Client: The target is the ribonuclease P protein component from Candidatus Absconditabacteria.

Target sequence: MLKKRYKLTGKDINFLFKKQNIVHGKYFSFFWFYQYPNRKYNQFAFQVPLKLSKKATTRNFIKRQLFEYIKKKQYEKKTFNGGYYKVFIVFNKKTIAFLKENVESEQKKLIKEQILDFFAFSFNNLNKFLGKR

Starting nanobody: QVQLVESGGGLVQPGGSLRLSCAASGSIDFIYDMGWYRQAPGEQRESVASMAFDGDTNYADSVKGRFTISRDNAKNTVALQMNSLKPEDTAVYYCHAEIFKNPLLYDYWGQGTQVTVSS

Consultant: Every structure and binding outcome here is computed, and none is measured.

Client: Numbering each chain sequentially, is the nanobody with Y32V, N102F and L105V worse at binding than the starting template?

Consultant: Yes, it is predicted to be far worse. Y32 in CDR1 rests against target V90, K93 and I96 and hydrogen-bonds to the backbone of target F91 and K93. Valine is shorter and has no hydroxyl, so it is the likeliest culprit, since N102 and L105 in CDR3 only graze the target. The candidate has no reliable bound structure to confirm that.

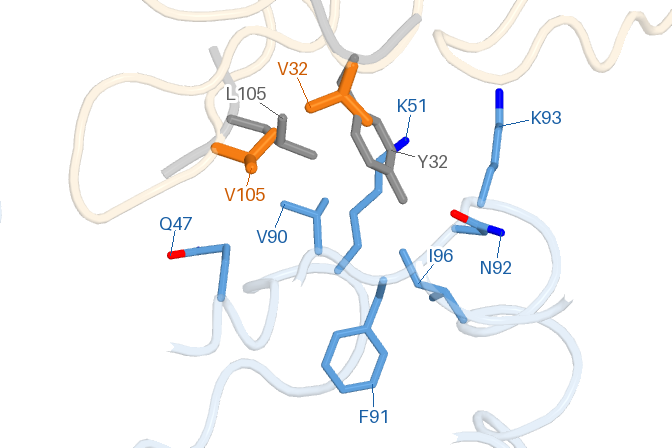
Binder edits Y32V and L105V, with old side chains gray, new ones orange, and target residues including K51, V90 and K93 blue. Throughout, dashed lines are the polar contacts of just the one model drawn; the description keeps to bonds found in a majority of the models.

Client: Do F30N, E98I and F100I favour binding or disfavour it?

Consultant: They strongly disfavour it in the prediction, and no convincing complex emerges. F30 in CDR1 and F100 in CDR3 both lean on target F17, while binder E98 forms salt bridges with target K51 and K93. Two aromatic rings and a complementary charge go at once, so any of them could matter.

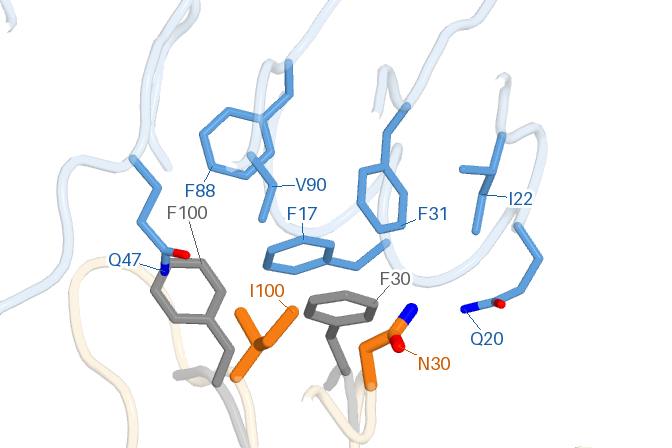
Binder edits F30N and F100I, with target F17, F31, Q47 and F88.

Client: What's the binding outcome of F30L, D33S and F53V?

Consultant: A large predicted reduction, with no dependable placement. In the template, F30 meets target F17 and F31, D33 pairs with target K93, and F53 in CDR2 covers target H24, S29 and V90. Leucine and valine remain hydrophobic but may fill those surfaces poorly, though the lost charge clouds that reading.

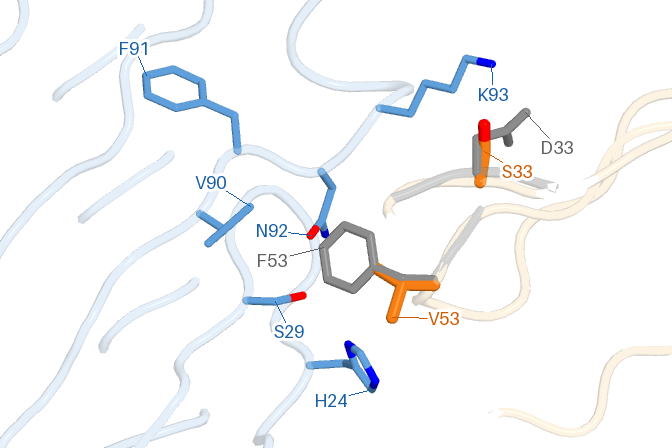
Binder edits F53V and D33S overlaid on the earlier pose, with target H24, S29, V90 and K93.

Client: What is the net effect on binding when the template takes D29S and P103E?

Consultant: A predicted net gain. Binder position 29 still only brushes the target, but E103 in CDR3 settles against target F88, where proline merely grazed target Q47. Binder F30 adds contacts with target Q20 and I22, and target K93 trades its salt bridge with binder E98 for a hydrogen bond with binder S50. A better seated F30 may explain the gain. Both edits enter the template.

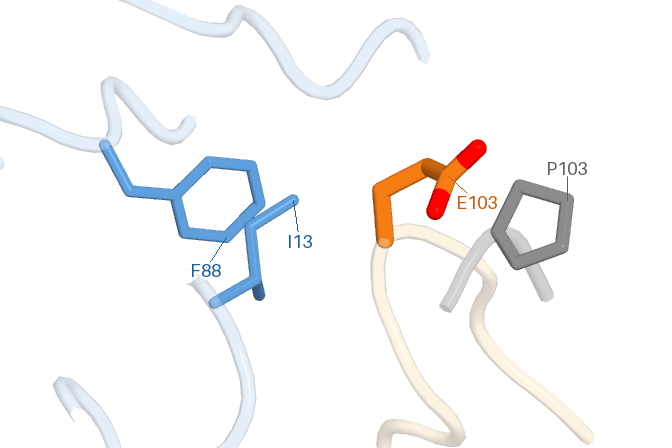
Binder edit P103E, with target I13 and F88.

Client: Sort the candidate with D54T, D56W and N58Q into one of three bins: stronger binder, weaker binder, or no change.

Consultant: Weaker binder, by a wide predicted margin, and it cannot be placed reliably. All three sit in CDR2, where D54 touches target H24, D56 forms a salt bridge with target K94, and N58 hardly reaches target K93. Swapping an acid for a bulky tryptophan beside a lysine is a plausible cause.

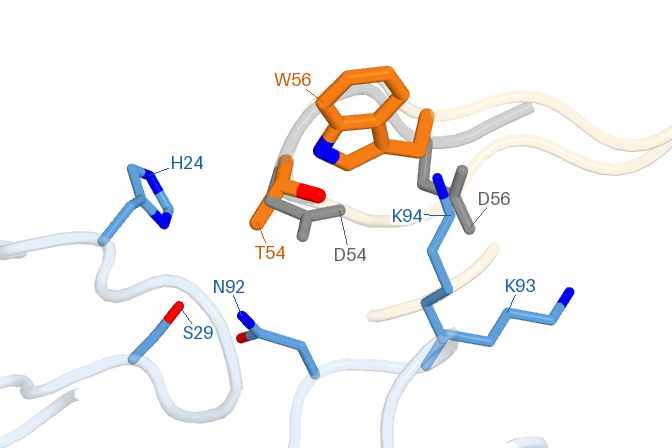
Binder edits D56W and D54T overlaid on the earlier pose, with target H24, N92 and K94.

Client: Is the candidate with K101V, E103V and Y106L worse at binding than the template?

Consultant: No, it's predicted to be better, and it becomes the template. In CDR3, position 103 moves from target F88 to target I13, a natural partner for valine. Binder positions 101 and 106 make no lasting contact before or after, though shedding a lysine may help near such a basic protein. Binder E98 regains its salt bridge with target K93, while binder D56 loses its bridge with target K94. No single edit can take the credit.

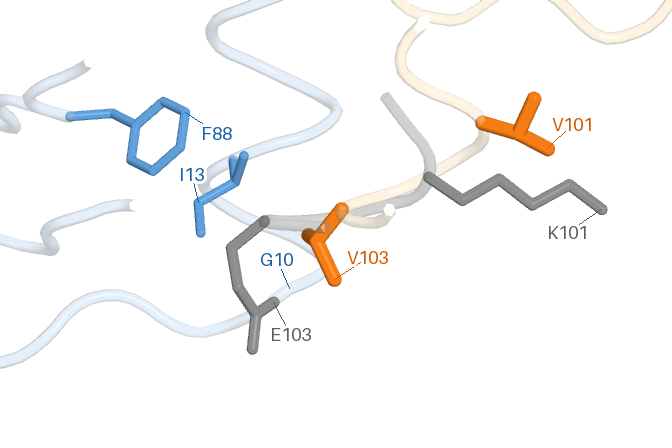
Binder edits E103V and K101V, with target G10, I13 and F88.

Client: Do D54P and V103I favour binding or disfavour it?

Consultant: Neither, it seems from the prediction, so the template stays. Proline lies against target H24 and N92 as aspartate does, and isoleucine keeps the contact with target I13. Binder F53 gains a backbone hydrogen bond with target K93, and binder D56 pairs with target K94 again, without a net benefit. Position 54 apparently does not require a charge.

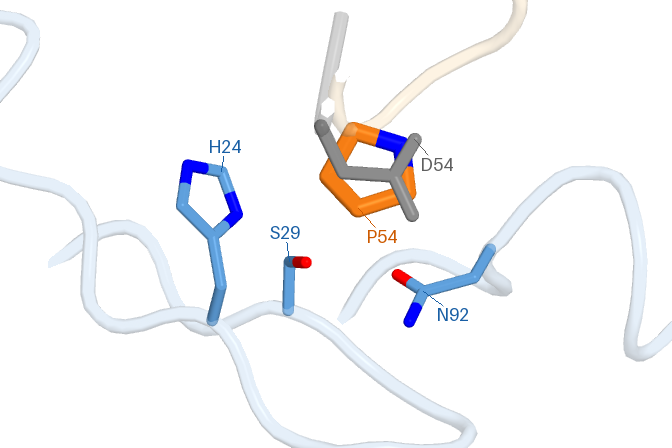
Binder edit D54P, with target H24, S29 and N92.

Client: What's the binding outcome of F30R and D54E?

Consultant: A steep computed reduction, leaving no trustworthy complex. Binder F30 sits among target F17, I22 and F31, a hydrophobic patch that probably accommodates a charged arginine badly. Glutamate also lengthens the side chain beside target H24 and N92, and may contribute.

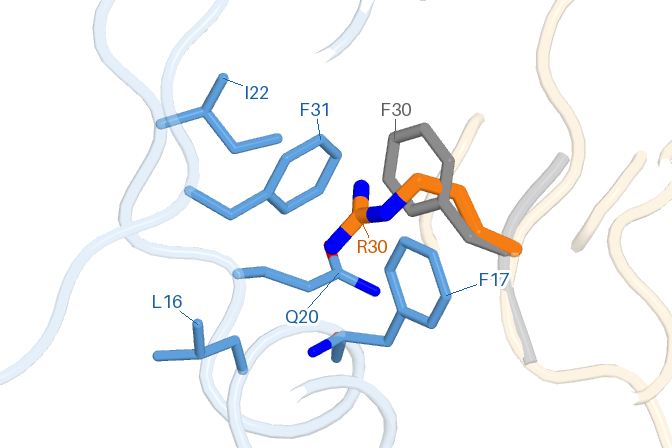
Binder edit F30R overlaid on the earlier pose, with target F17, I22 and F31.

Client: What is the net effect of giving the template S29Y, Y32R and S50D?

Consultant: A large net loss in predicted binding, with no settled arrangement. Binder S29 hydrogen-bonds to target N14 and touches target F17, where tyrosine may be too large. Y32R replaces the ring that bonds to the backbone of target F91 and K93, and would put a positive charge beside that lysine. Binder S50 only skims the same lysine, so its share is unclear.

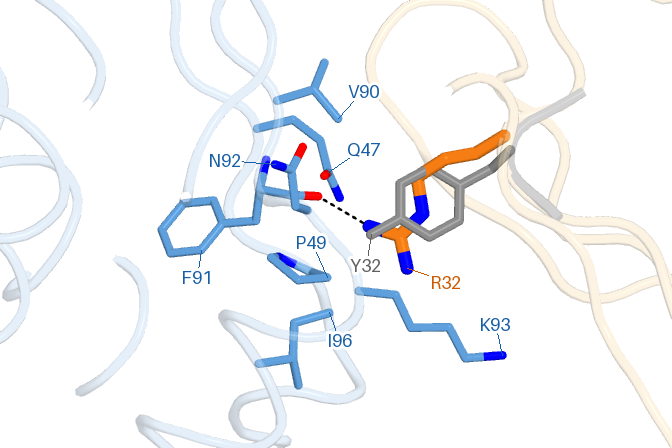
Binder edit Y32R, with target V90, F91 and K93.

Client: Where does the combination D33A, D54N and N58D belong: stronger binder, weaker binder, or no change?

Consultant: Stronger binder, as modelled, and all three edits join the template. A33 still touches target K93 without the salt bridge, N54 keeps target H24 but leaves target N92, and position 58 stays out of steady contact. Binder F30 picks up target Q20, and binder D56 rests on target K94. The contacts don't fully explain the gain, but the salt bridge at 33 appears dispensable.

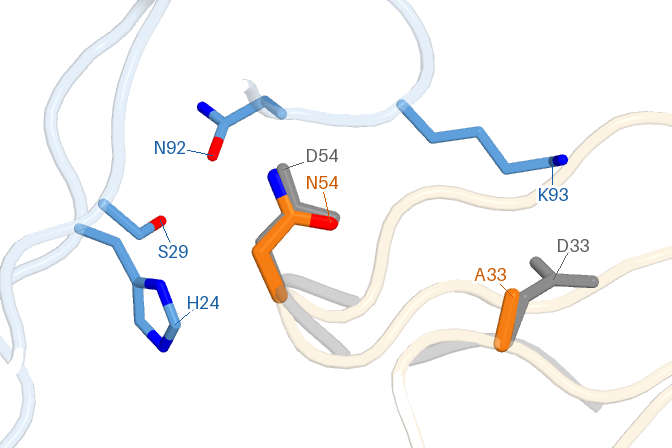
Binder edits D54N and D33A, with target H24, N92 and K93.

Client: Does the candidate with F30S and D56Y bind worse than the template?

Consultant: Yes, far worse by prediction, and its position on the target is uncertain. Serine is probably too small and polar to replace F30 against target F17, Q20, I22 and F31. D56Y also removes the acid beside target K94, so the blame may be shared.

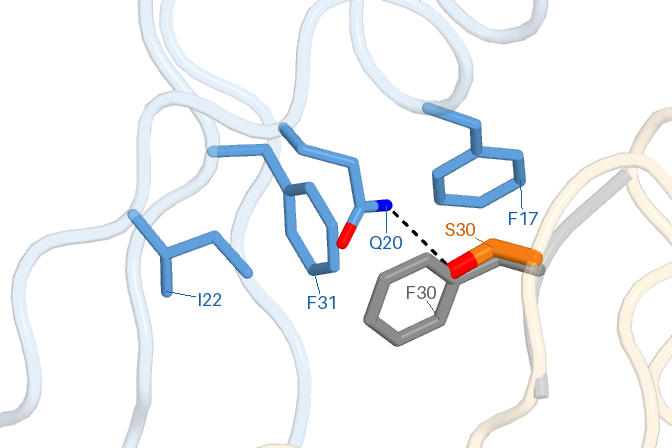
Binder edit F30S, with target F17, Q20, I22 and F31.

Client: Do F53P and F100L favour binding or disfavour it?

Consultant: They heavily disfavour predicted binding, and the nanobody docks differently. F53 spans target H24, S29, F31 and V90, whereas proline ends up against target F17 and F31. L100 keeps target Q47 but loses target F17. The two rings may together help set the binder's orientation.

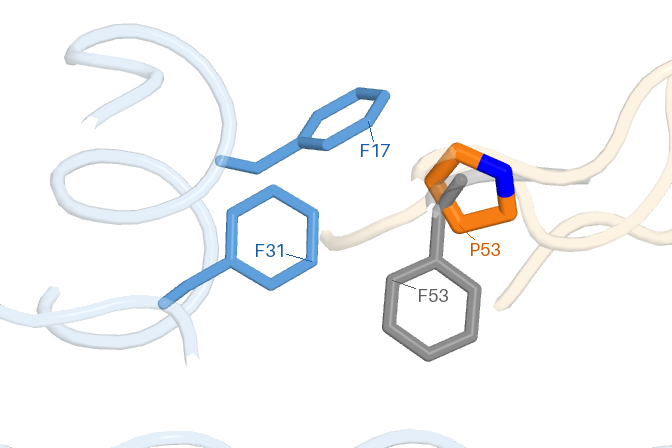
Binder edit F53P, with the old binder overlaid on the new pose beside target F17 and F31.

Client: What's the binding outcome of S29D, A33D and N102D?

Consultant: A large predicted reduction. Binder S29 and N102 both hydrogen-bond to target N14, and neither aspartate keeps that bond. D33 restores the salt bridge with target K93 without rescuing the candidate. Even on a lysine-rich target, added negative charge seems a poor substitute for well placed neutral groups.

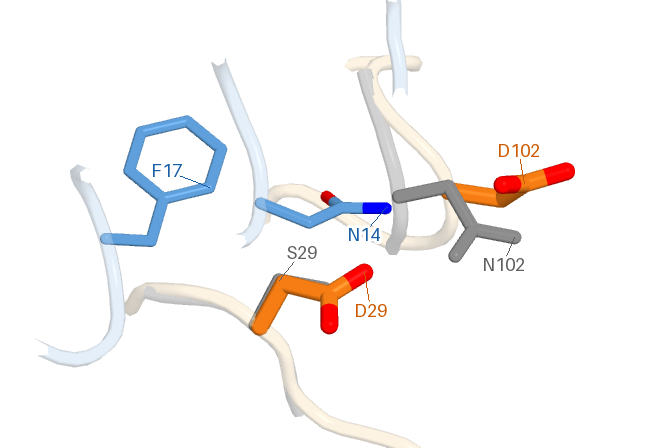
Binder edits S29D and N102D, with target N14 and F17.

Client: What is the net effect on binding when the template takes F53I and D107I?

Consultant: A large net loss is predicted. Isoleucine at 53 holds only target F31, giving up target H24, S29 and V90, and binder Y32 also loses target V90. In CDR3, D107I removes a salt bridge with target K51. A branched side chain seems unable to cover what the flat ring does, though either edit could drive the loss.

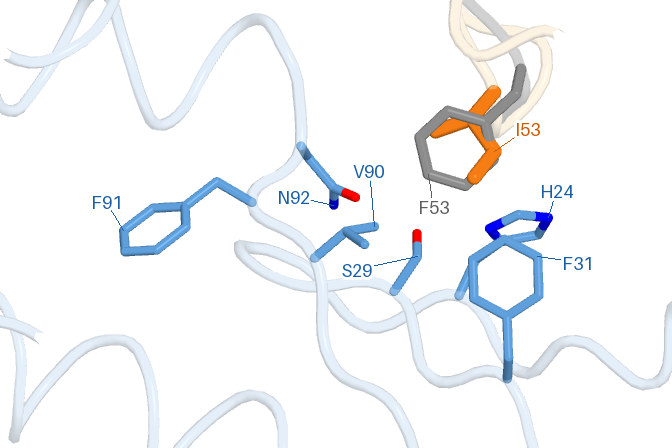
Binder edit F53I, with target H24, S29, F31 and V90.

Client: Sort N54G with D56N: stronger binder, weaker binder, or no change?

Consultant: A much weaker binder, in the prediction. Glycine scarcely reaches target H24, and N56 no longer holds target K94. Further away, binder A33 loses target K93 and binder N102 loses its bond to target N14. A more flexible CDR2 and the missing charge could each loosen the fit.

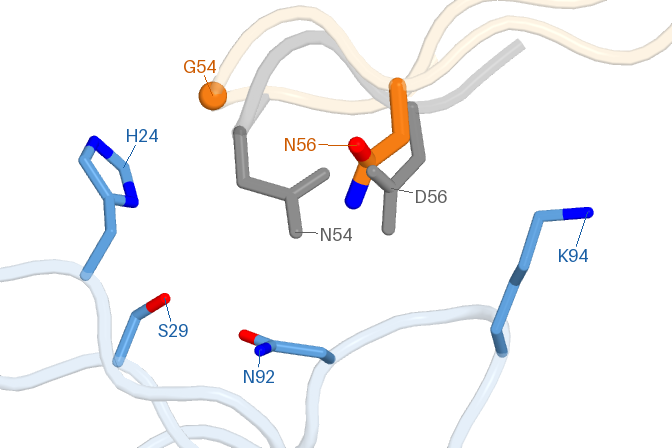
Binder edits N54G and D56N, with target H24, N92 and K94.

Client: Is the candidate with S29R, D56S and H96N worse at binding than the template?

Consultant: Yes, it is predicted to be worse. R29 keeps the hydrogen bond to target N14 but leaves target F17, S56 only grazes target K94, and position 96 in CDR3 loses a faint contact with target K51. New contacts, including a backbone hydrogen bond between binder T57 and target K94, apparently do not compensate.

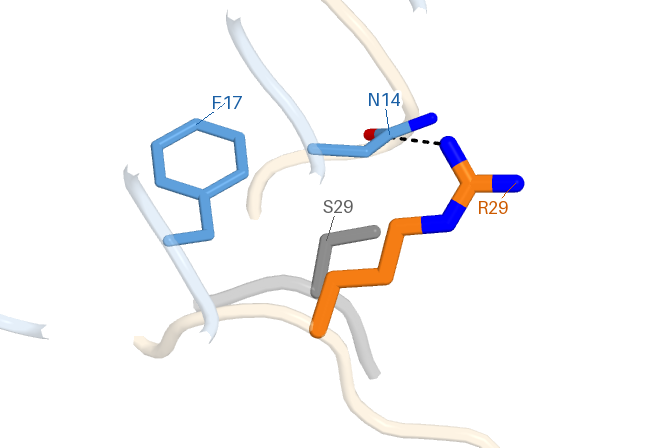
Binder edit S29R, with target N14 and F17.

Client: Which design comes out best overall?

Consultant: The template carrying D29S, D33A, D54N, N58D, K101V, P103V and Y106L. It is predicted to bind far better than the start, and its interface is modelled with confidence.

Final nanobody: QVQLVESGGGLVQPGGSLRLSCAASGSISFIYAMGWYRQAPGEQRESVASMAFNGDTDYADSVKGRFTISRDNAKNTVALQMNSLKPEDTAVYYCHAEIFVNVLLLDYWGQGTQVTVSS

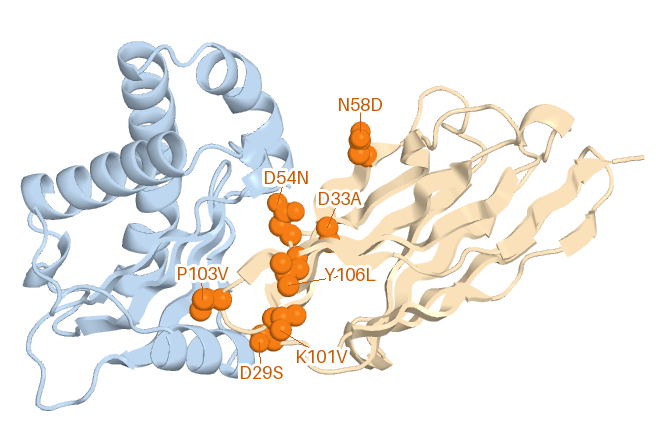
The final complex, with the target pale blue, the binder pale orange and side chains that differ from the start as orange spheres.

Client: What does this target want from a binder?

Consultant: The predictions favour an aromatic core: F30 on target F17, I22 and F31; Y32 bonding to the backbone of target F91 and K93; F53 across target H24, S29, F31 and V90; and F100 on target F17 and Q47. Around it, they favour acids at 56, 98 and 107 facing target K94, K93 and K51, and neutral hydrogen bonders at 29 and 102 for target N14. Valine or isoleucine at 103 suits target I13, alanine suffices at 33, and position 54 accepts asparagine, aspartate or proline against target H24.

They argue against shrinking or charging those rings, replacing binder D56, or putting acids beside target N14. Since every candidate combines edits, each of these preferences remains an inference.